The starting design was a 121-residue nanobody directed at a GYD domain-containing protein from Nitrobacteraceae. Every structure and binding outcome described here came from a computational prediction, and none was measured.

Target sequence: MHFCLTGQYTPRALNAILENPKTDRQEAARKLIEAAGGKLISMFSVAADGPGVLVIFDVPDPGAAPAISGLTVTAGTLQNVKLTRLFTQDEIKQVRQNAAKLRSSYTPPGS

Starting nanobody: QVQLQESGGGLVQAGGSLRLSCAASGRTDSLYAMGWFRQAPGTEREFVAAIELAYGLSYYADSVKGRFTISIDKAKNTVYLQMNSLKPEDTAVYYCAALRSGYYSFGYDYWGQGTQVTVSS

Residues are numbered sequentially along each chain, not by an antibody scheme. The nanobody's Y32, A33, A50 and L99 gathered around target P62, and its framework F47 lay against target D61. In CDR2, E52 formed a salt bridge with target R85, Y59 hydrogen-bonded to target R85 and E91, and both touched target M1. Nearby, Y55 and L57 covered target F87 and V95, while the backbone at 55 and 56 hydrogen-bonded to target N98. In CDR3, Y103 rested on target L83, F106 lay along a target helix at G70, L71 and T74, and Y108 hydrogen-bonded to target D61. Each round mutated the parent sequence, meaning the best design so far, and was compared with it.

Round 1 introduced Y103D/F106Y, and predicted binding was about the same. The aspartate traded packing on target L83 for a hydrogen bond to its backbone, a backbone hydrogen bond to target S69 and contact with target K82. Y106 kept target G70 and T74 but lost L71. Gains and losses may have balanced, and the parent was retained.

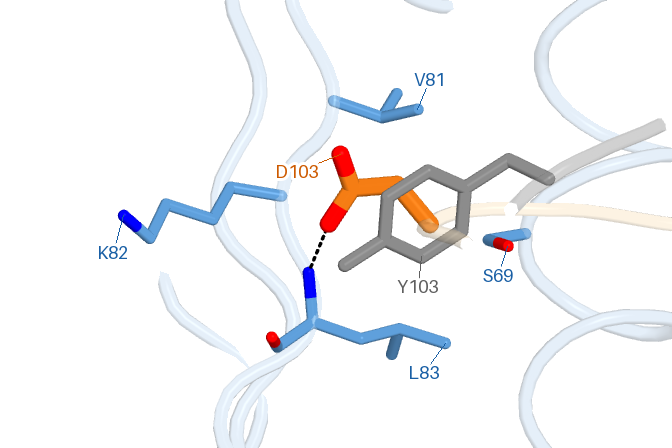
Y103D beside target S69, K82 and L83, with the old side chain gray, the new one orange and target residues blue. These views use one predicted model apiece and draw its polar contacts as dashes; the description keeps to bonds found in a majority of the models.

With Y55D/G107P, round 2 ranked far lower, and the model could not place the nanobody reliably. Y55 had covered target F87 and V95, a greasy surface ill suited to a carboxylate. G107 had only grazed target G63 and A67, but proline restricts the backbone far more than glycine does. Either mutation could have been responsible.

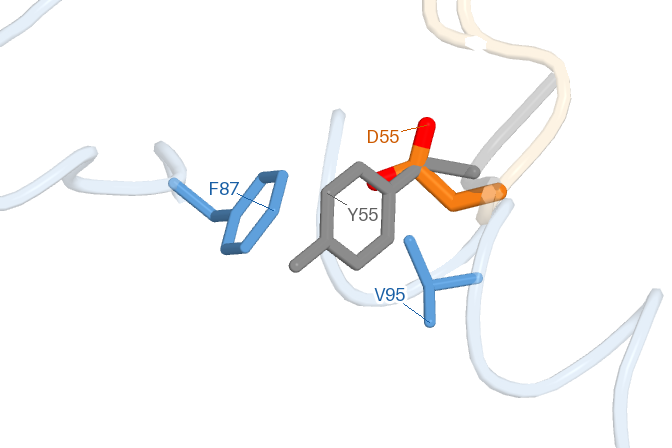
Y55D with target F87 and V95.

Round 3 tested Y32F/L57I, which the calculation strongly disfavored. No dependable binding mode emerged, although both mutations looked conservative. Y32 had touched target P62, and L57 had fitted among target F87, E91, Q94 and V95. Isoleucine branches closer to the backbone and may have fitted that space poorly, though the lost hydroxyl at 32 could also have mattered.

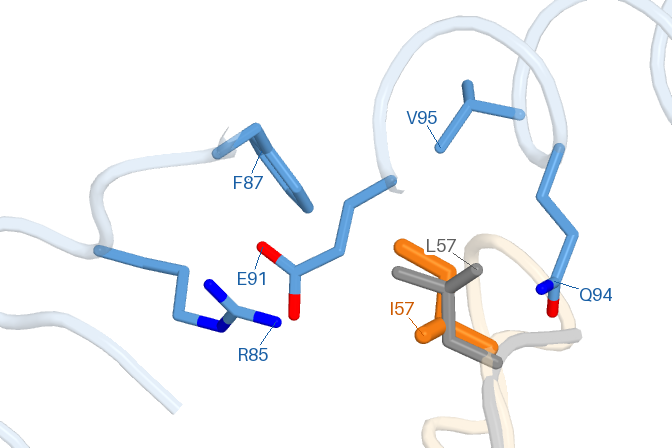
L57I among target F87, E91, Q94 and V95.

G107R/Y108L, in round 4, was much less likely to bind, by the model, and its position on the target was uncertain. Leucine could not supply the hydrogen bond Y108 had made to target D61, while arginine added considerable bulk where glycine had skimmed the target helix.

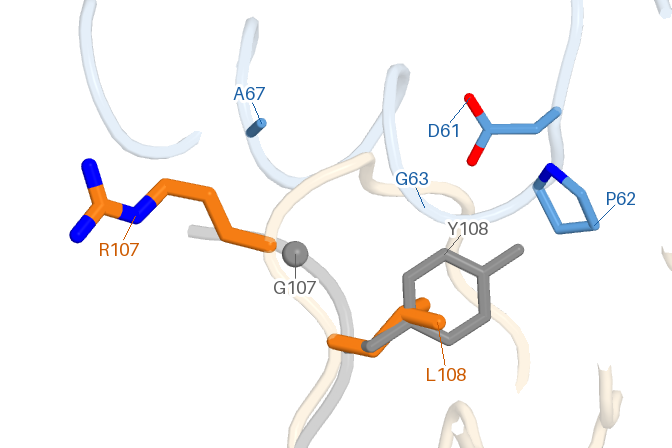
Y108L and G107R laid onto the earlier design's pose, near target D61, P62, G63 and A67.

In round 5, A33T/Y55F made predicted affinity fall sharply, leaving no trustworthy pose. A33 had sat against target P62, where a branched threonine may have lacked room. Phenylalanine preserved the ring that had covered target F87 and V95, making it the milder change on chemical grounds.

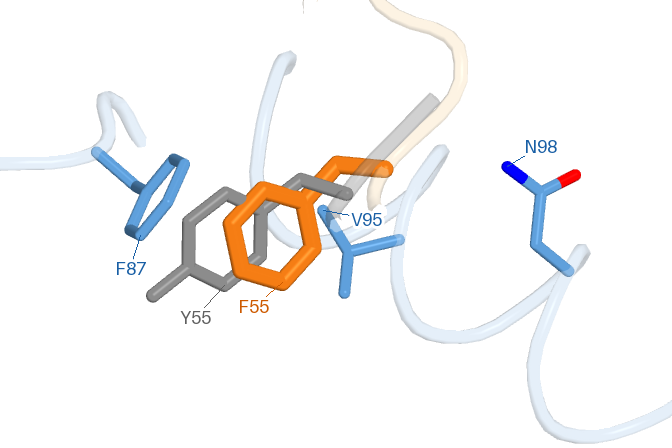
Y55F near target F87, V95 and N98.

Round 6 brought E52W/Y103K and ranked far below the parent, without a convincing arrangement of the complex. Tryptophan removed the charge that had paired with target R85 and put a large ring near target M1. Lysine replaced the ring on target L83 with a positive charge near target K82. Both were plausible liabilities.

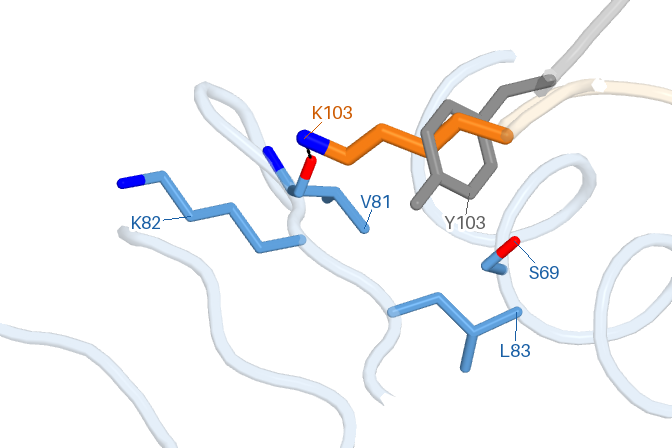
Y103K near target K82 and L83.

Y59L/F106L left predicted affinity essentially unchanged in round 7. L59 still touched target M1 but gave up the hydrogen bonds to target R85 and E91, and L106 reached only target G70. Those lost contacts were apparently dispensable in this combination, but the starting design remained the parent.

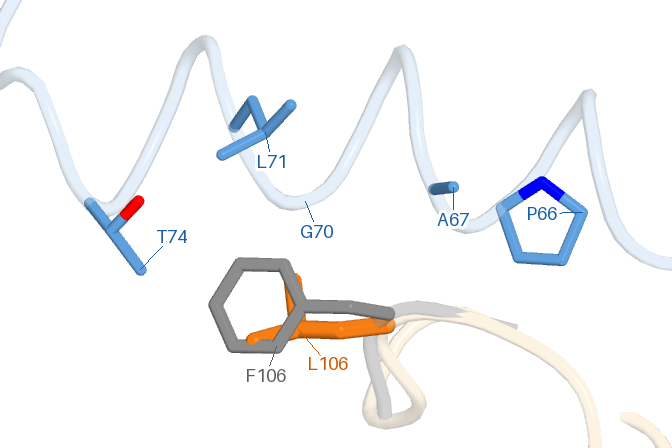
F106L alongside target G70, L71 and T74.

Round 8 combined Y59R/Y108W, and predicted binding was stronger. R59 kept target M1, hydrogen-bonded to the backbone of target P60 and formed a salt bridge with target E91, as suits a long, positive side chain. W108 retained the hydrogen bond to target D61, and its larger ring spread over target D61, P62 and G63.

Elsewhere, binder L99 gained target G63 and Y103 gained target K82, while F106 lost target L71. Either mutation or both could explain the improvement, and the pair was carried forward as the new parent sequence.

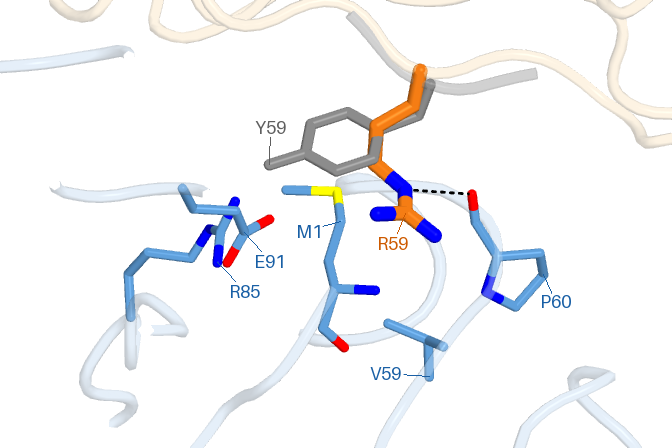
Y59R with target M1, P60, R85 and E91.

The calculation heavily disfavored L57M/L99S in round 9 and settled on no reliable pose. Serine was too small and polar to reproduce the packing of L99 on target P62, G63 and P66. Methionine remained hydrophobic but changed the shape presented to target F87 and V95, so both patches may have suffered.

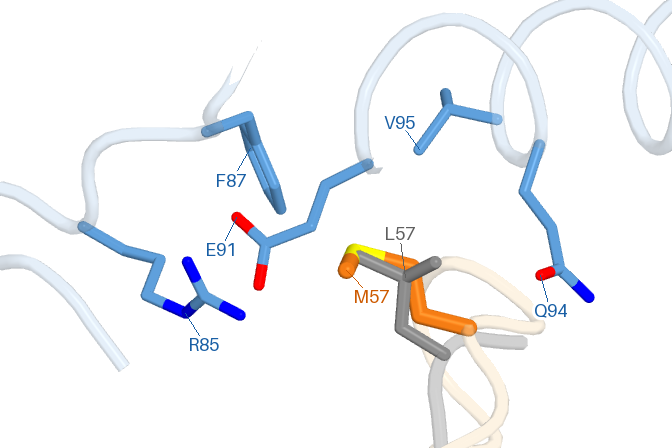
L57M among target F87, E91, Q94 and V95.

Round 10, Y55F/Y103L, ranked about level with the parent and was not kept. F55 preserved the packing on target F87 and V95 and the backbone hydrogen bond to target N98, although binder G56 lost its own bond to that residue. L103 held target L83 but released V81 and K82. The hydroxyl at 55 thus seemed unnecessary, casting suspicion on A33T in round 5, albeit in a different parent.

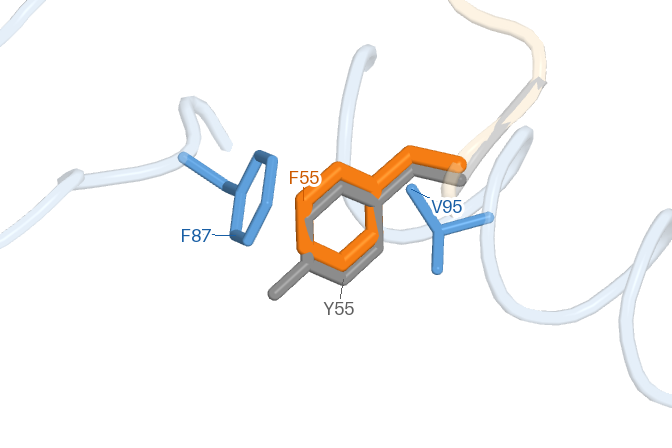
Y55F against target F87 and V95.

Predicted affinity fell with L99I/W108Y in round 11. I99 no longer reached target P66, and the restored tyrosine kept its hydrogen bond to target D61 but lost P62. Binder Y32 regained target P62, while Y103 lost target K82. The result was consistent with leucine and tryptophan covering this proline-rich surface better.

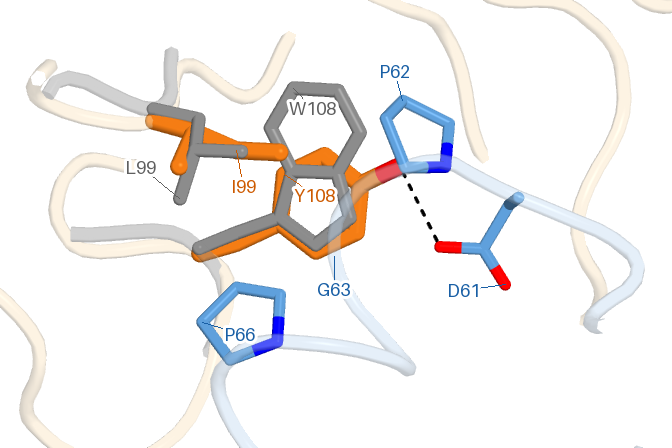
W108Y and L99I around target D61, P62, G63 and P66.

In round 12, R59I/G107V was far less likely to bind, by the model, which found no credible placement. Isoleucine could not make the polar contacts of R59 with target P60 and E91. However, leucine at 59 had been tolerated in round 7, so valine replacing the glycine beside target G63, P66 and A67 was a serious suspect.

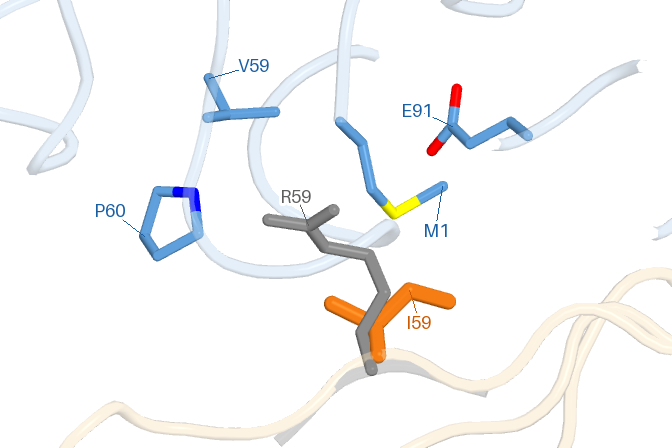
R59I near target M1, P60 and E91.

Y103W/W108L ranked lower in round 13. W103 exchanged target V81 and K82 for F3 and P66 while keeping L83. L108 touched only target G63, losing the hydrogen bond to D61, and binder L99 lost target G63. Framework F37 picked up target D61, but the new contacts probably did not make up for the missing indole at 108.

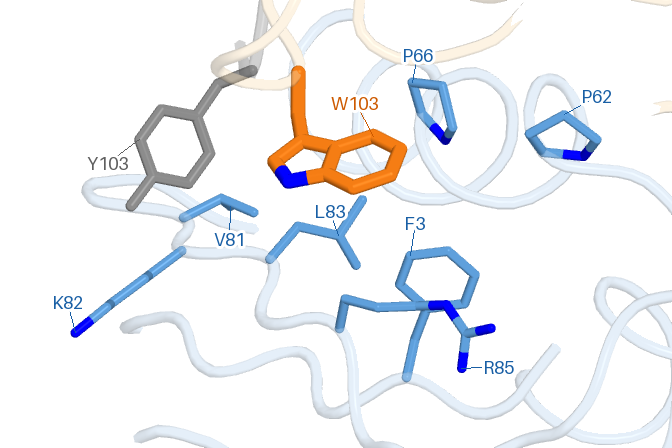
Y103W amid target F3, P66, V81, K82 and L83.

Round 14 paired Y55F/F106W and gave weaker predicted binding. Both residues kept their partners, target F87, V95 and N98 for F55 and target G70 and T74 for W106, while binder Y103 lost target K82. The contacts explained little, although the earlier tolerance of Y55F suggested that tryptophan was too bulky at 106.

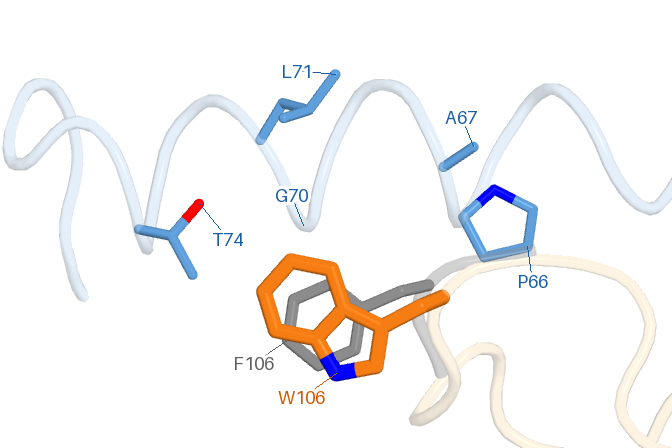
F106W beside target G70 and T74.

Round 15 introduced G56D/G102L, which the calculation favored. D56 kept the backbone hydrogen bond to target N98 and now also packed against that polar residue. G102 had made no persistent contact, whereas L102 reached target F3, a natural hydrophobic partner. Both mutations extended the interface, though their contributions were not separated, and the variant became the parent sequence.

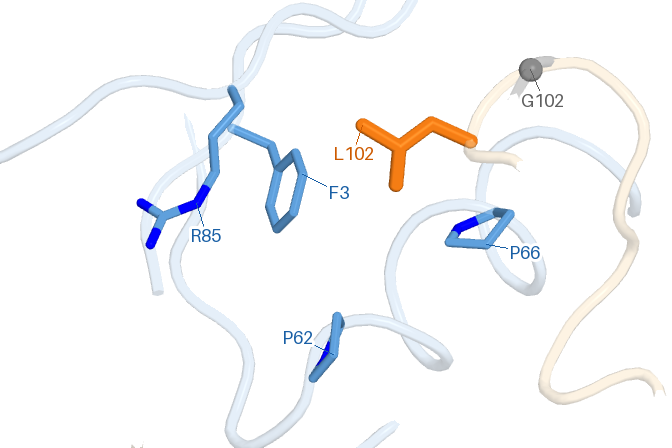
G102L with target F3, P62, P66 and R85.

With Y55M/G107V, predicted affinity dropped steeply in round 16. M55 retained the contacts with target F87, V95 and N98. V107 lost the glycine's light touch on target G63, P66 and A67, and binder L99 lost target G63. Valine may have distorted CDR3, in keeping with the other replacements of G107, though loss of the ring at 55 could have contributed.

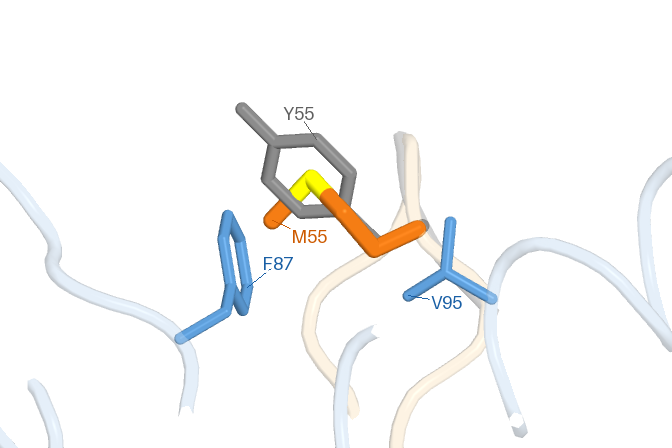
Y55M against target F87 and V95.

Round 17 tested Y55D/S105L, and predicted binding was much weaker. D55 kept target V95 and the backbone hydrogen bond to N98 but lost F87. S105 had brushed target P66, whereas L105 packed on target G70. As in round 2, a charge in place of the ring at 55 was a likely cost, although the leucine was not cleared.

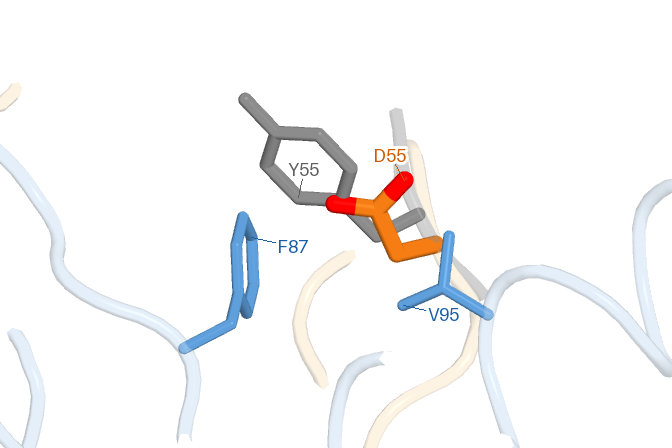
Y55D with target F87 and V95.

L57T/S101R was disfavored by the calculation in round 18. The shorter, more polar T57 only grazed target V95 and N98, giving up the leucine's packing on target F87, E91, Q94 and V95. R101 found no lasting partner where serine had brushed target P66. The lost packing at 57 offered the simplest explanation.

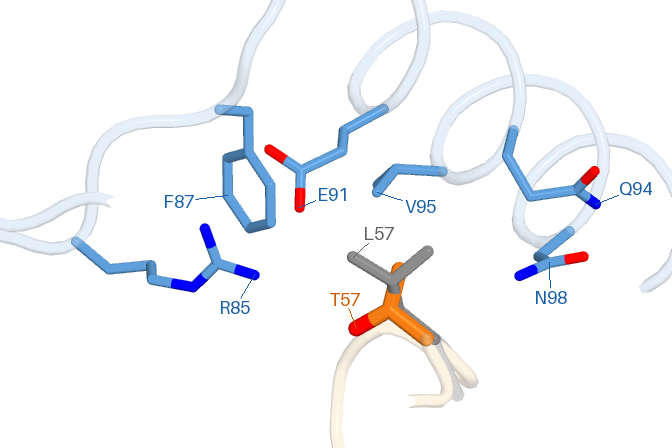
L57T near target F87, E91, Q94, V95 and N98.

In round 19, L57V/L99M ranked far lower. M99 maintained the contacts with target P62, G63 and P66, but V57 made only glancing contact with target R85, F87, E91 and V95. Valine was hydrophobic yet apparently too short, again suggesting that this site needed the shape of leucine.

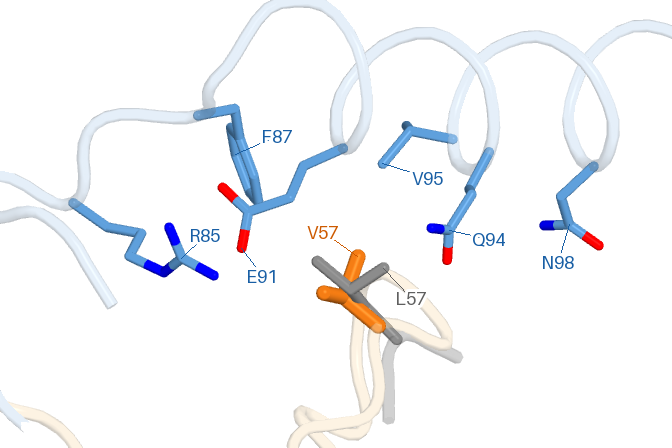
L57V near target R85, F87, E91 and V95.

The best design overall was that of round 15, which carried G56D/Y59R/G102L/Y108W and ranked far above the start. Its interface was predicted with moderate confidence. In this model R59 held target M1 and P60 without the salt bridge to E91, and Y103 hydrogen-bonded to the backbone of target L83.

Final nanobody: QVQLQESGGGLVQAGGSLRLSCAASGRTDSLYAMGWFRQAPGTEREFVAAIELAYDLSRYADSVKGRFTISIDKAKNTVYLQMNSLKPEDTAVYYCAALRSLYYSFGWDYWGQGTQVTVSS

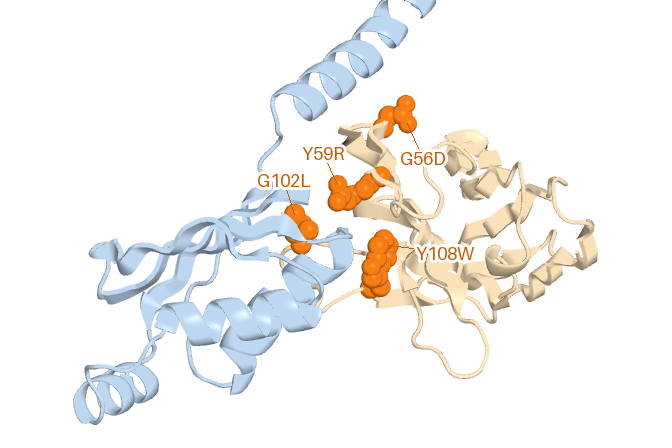
The final complex, with the target pale blue, the nanobody pale orange and side chains that differ from the start shown as orange spheres.

Because mutations always came in pairs, the preferences at single positions are inferences. The predictions favored a binder that enclosed target D61, P62, G63 and P66, with a small alanine at 33, leucine at 99 and a large hydrogen-bonding ring at 108, best supplied by tryptophan. Over target F87 and V95 they favored an aromatic residue at 55 and leucine at 57. Around these patches, the preferred design used glutamate at 52 against target R85, arginine at 59 toward the backbone of target P60, aspartate at 56 against target N98 and leucine at 102 against target F3.

Binder positions 103 and 106 were more permissive, although variants with tryptophan at either, or lysine at 103, ranked lower. The changes to avoid, according to the predictions, were replacing G107, reshaping or shortening L57, putting a charge at 55, removing the acid at 52 and giving up the hydrogen-bonding ring at 108.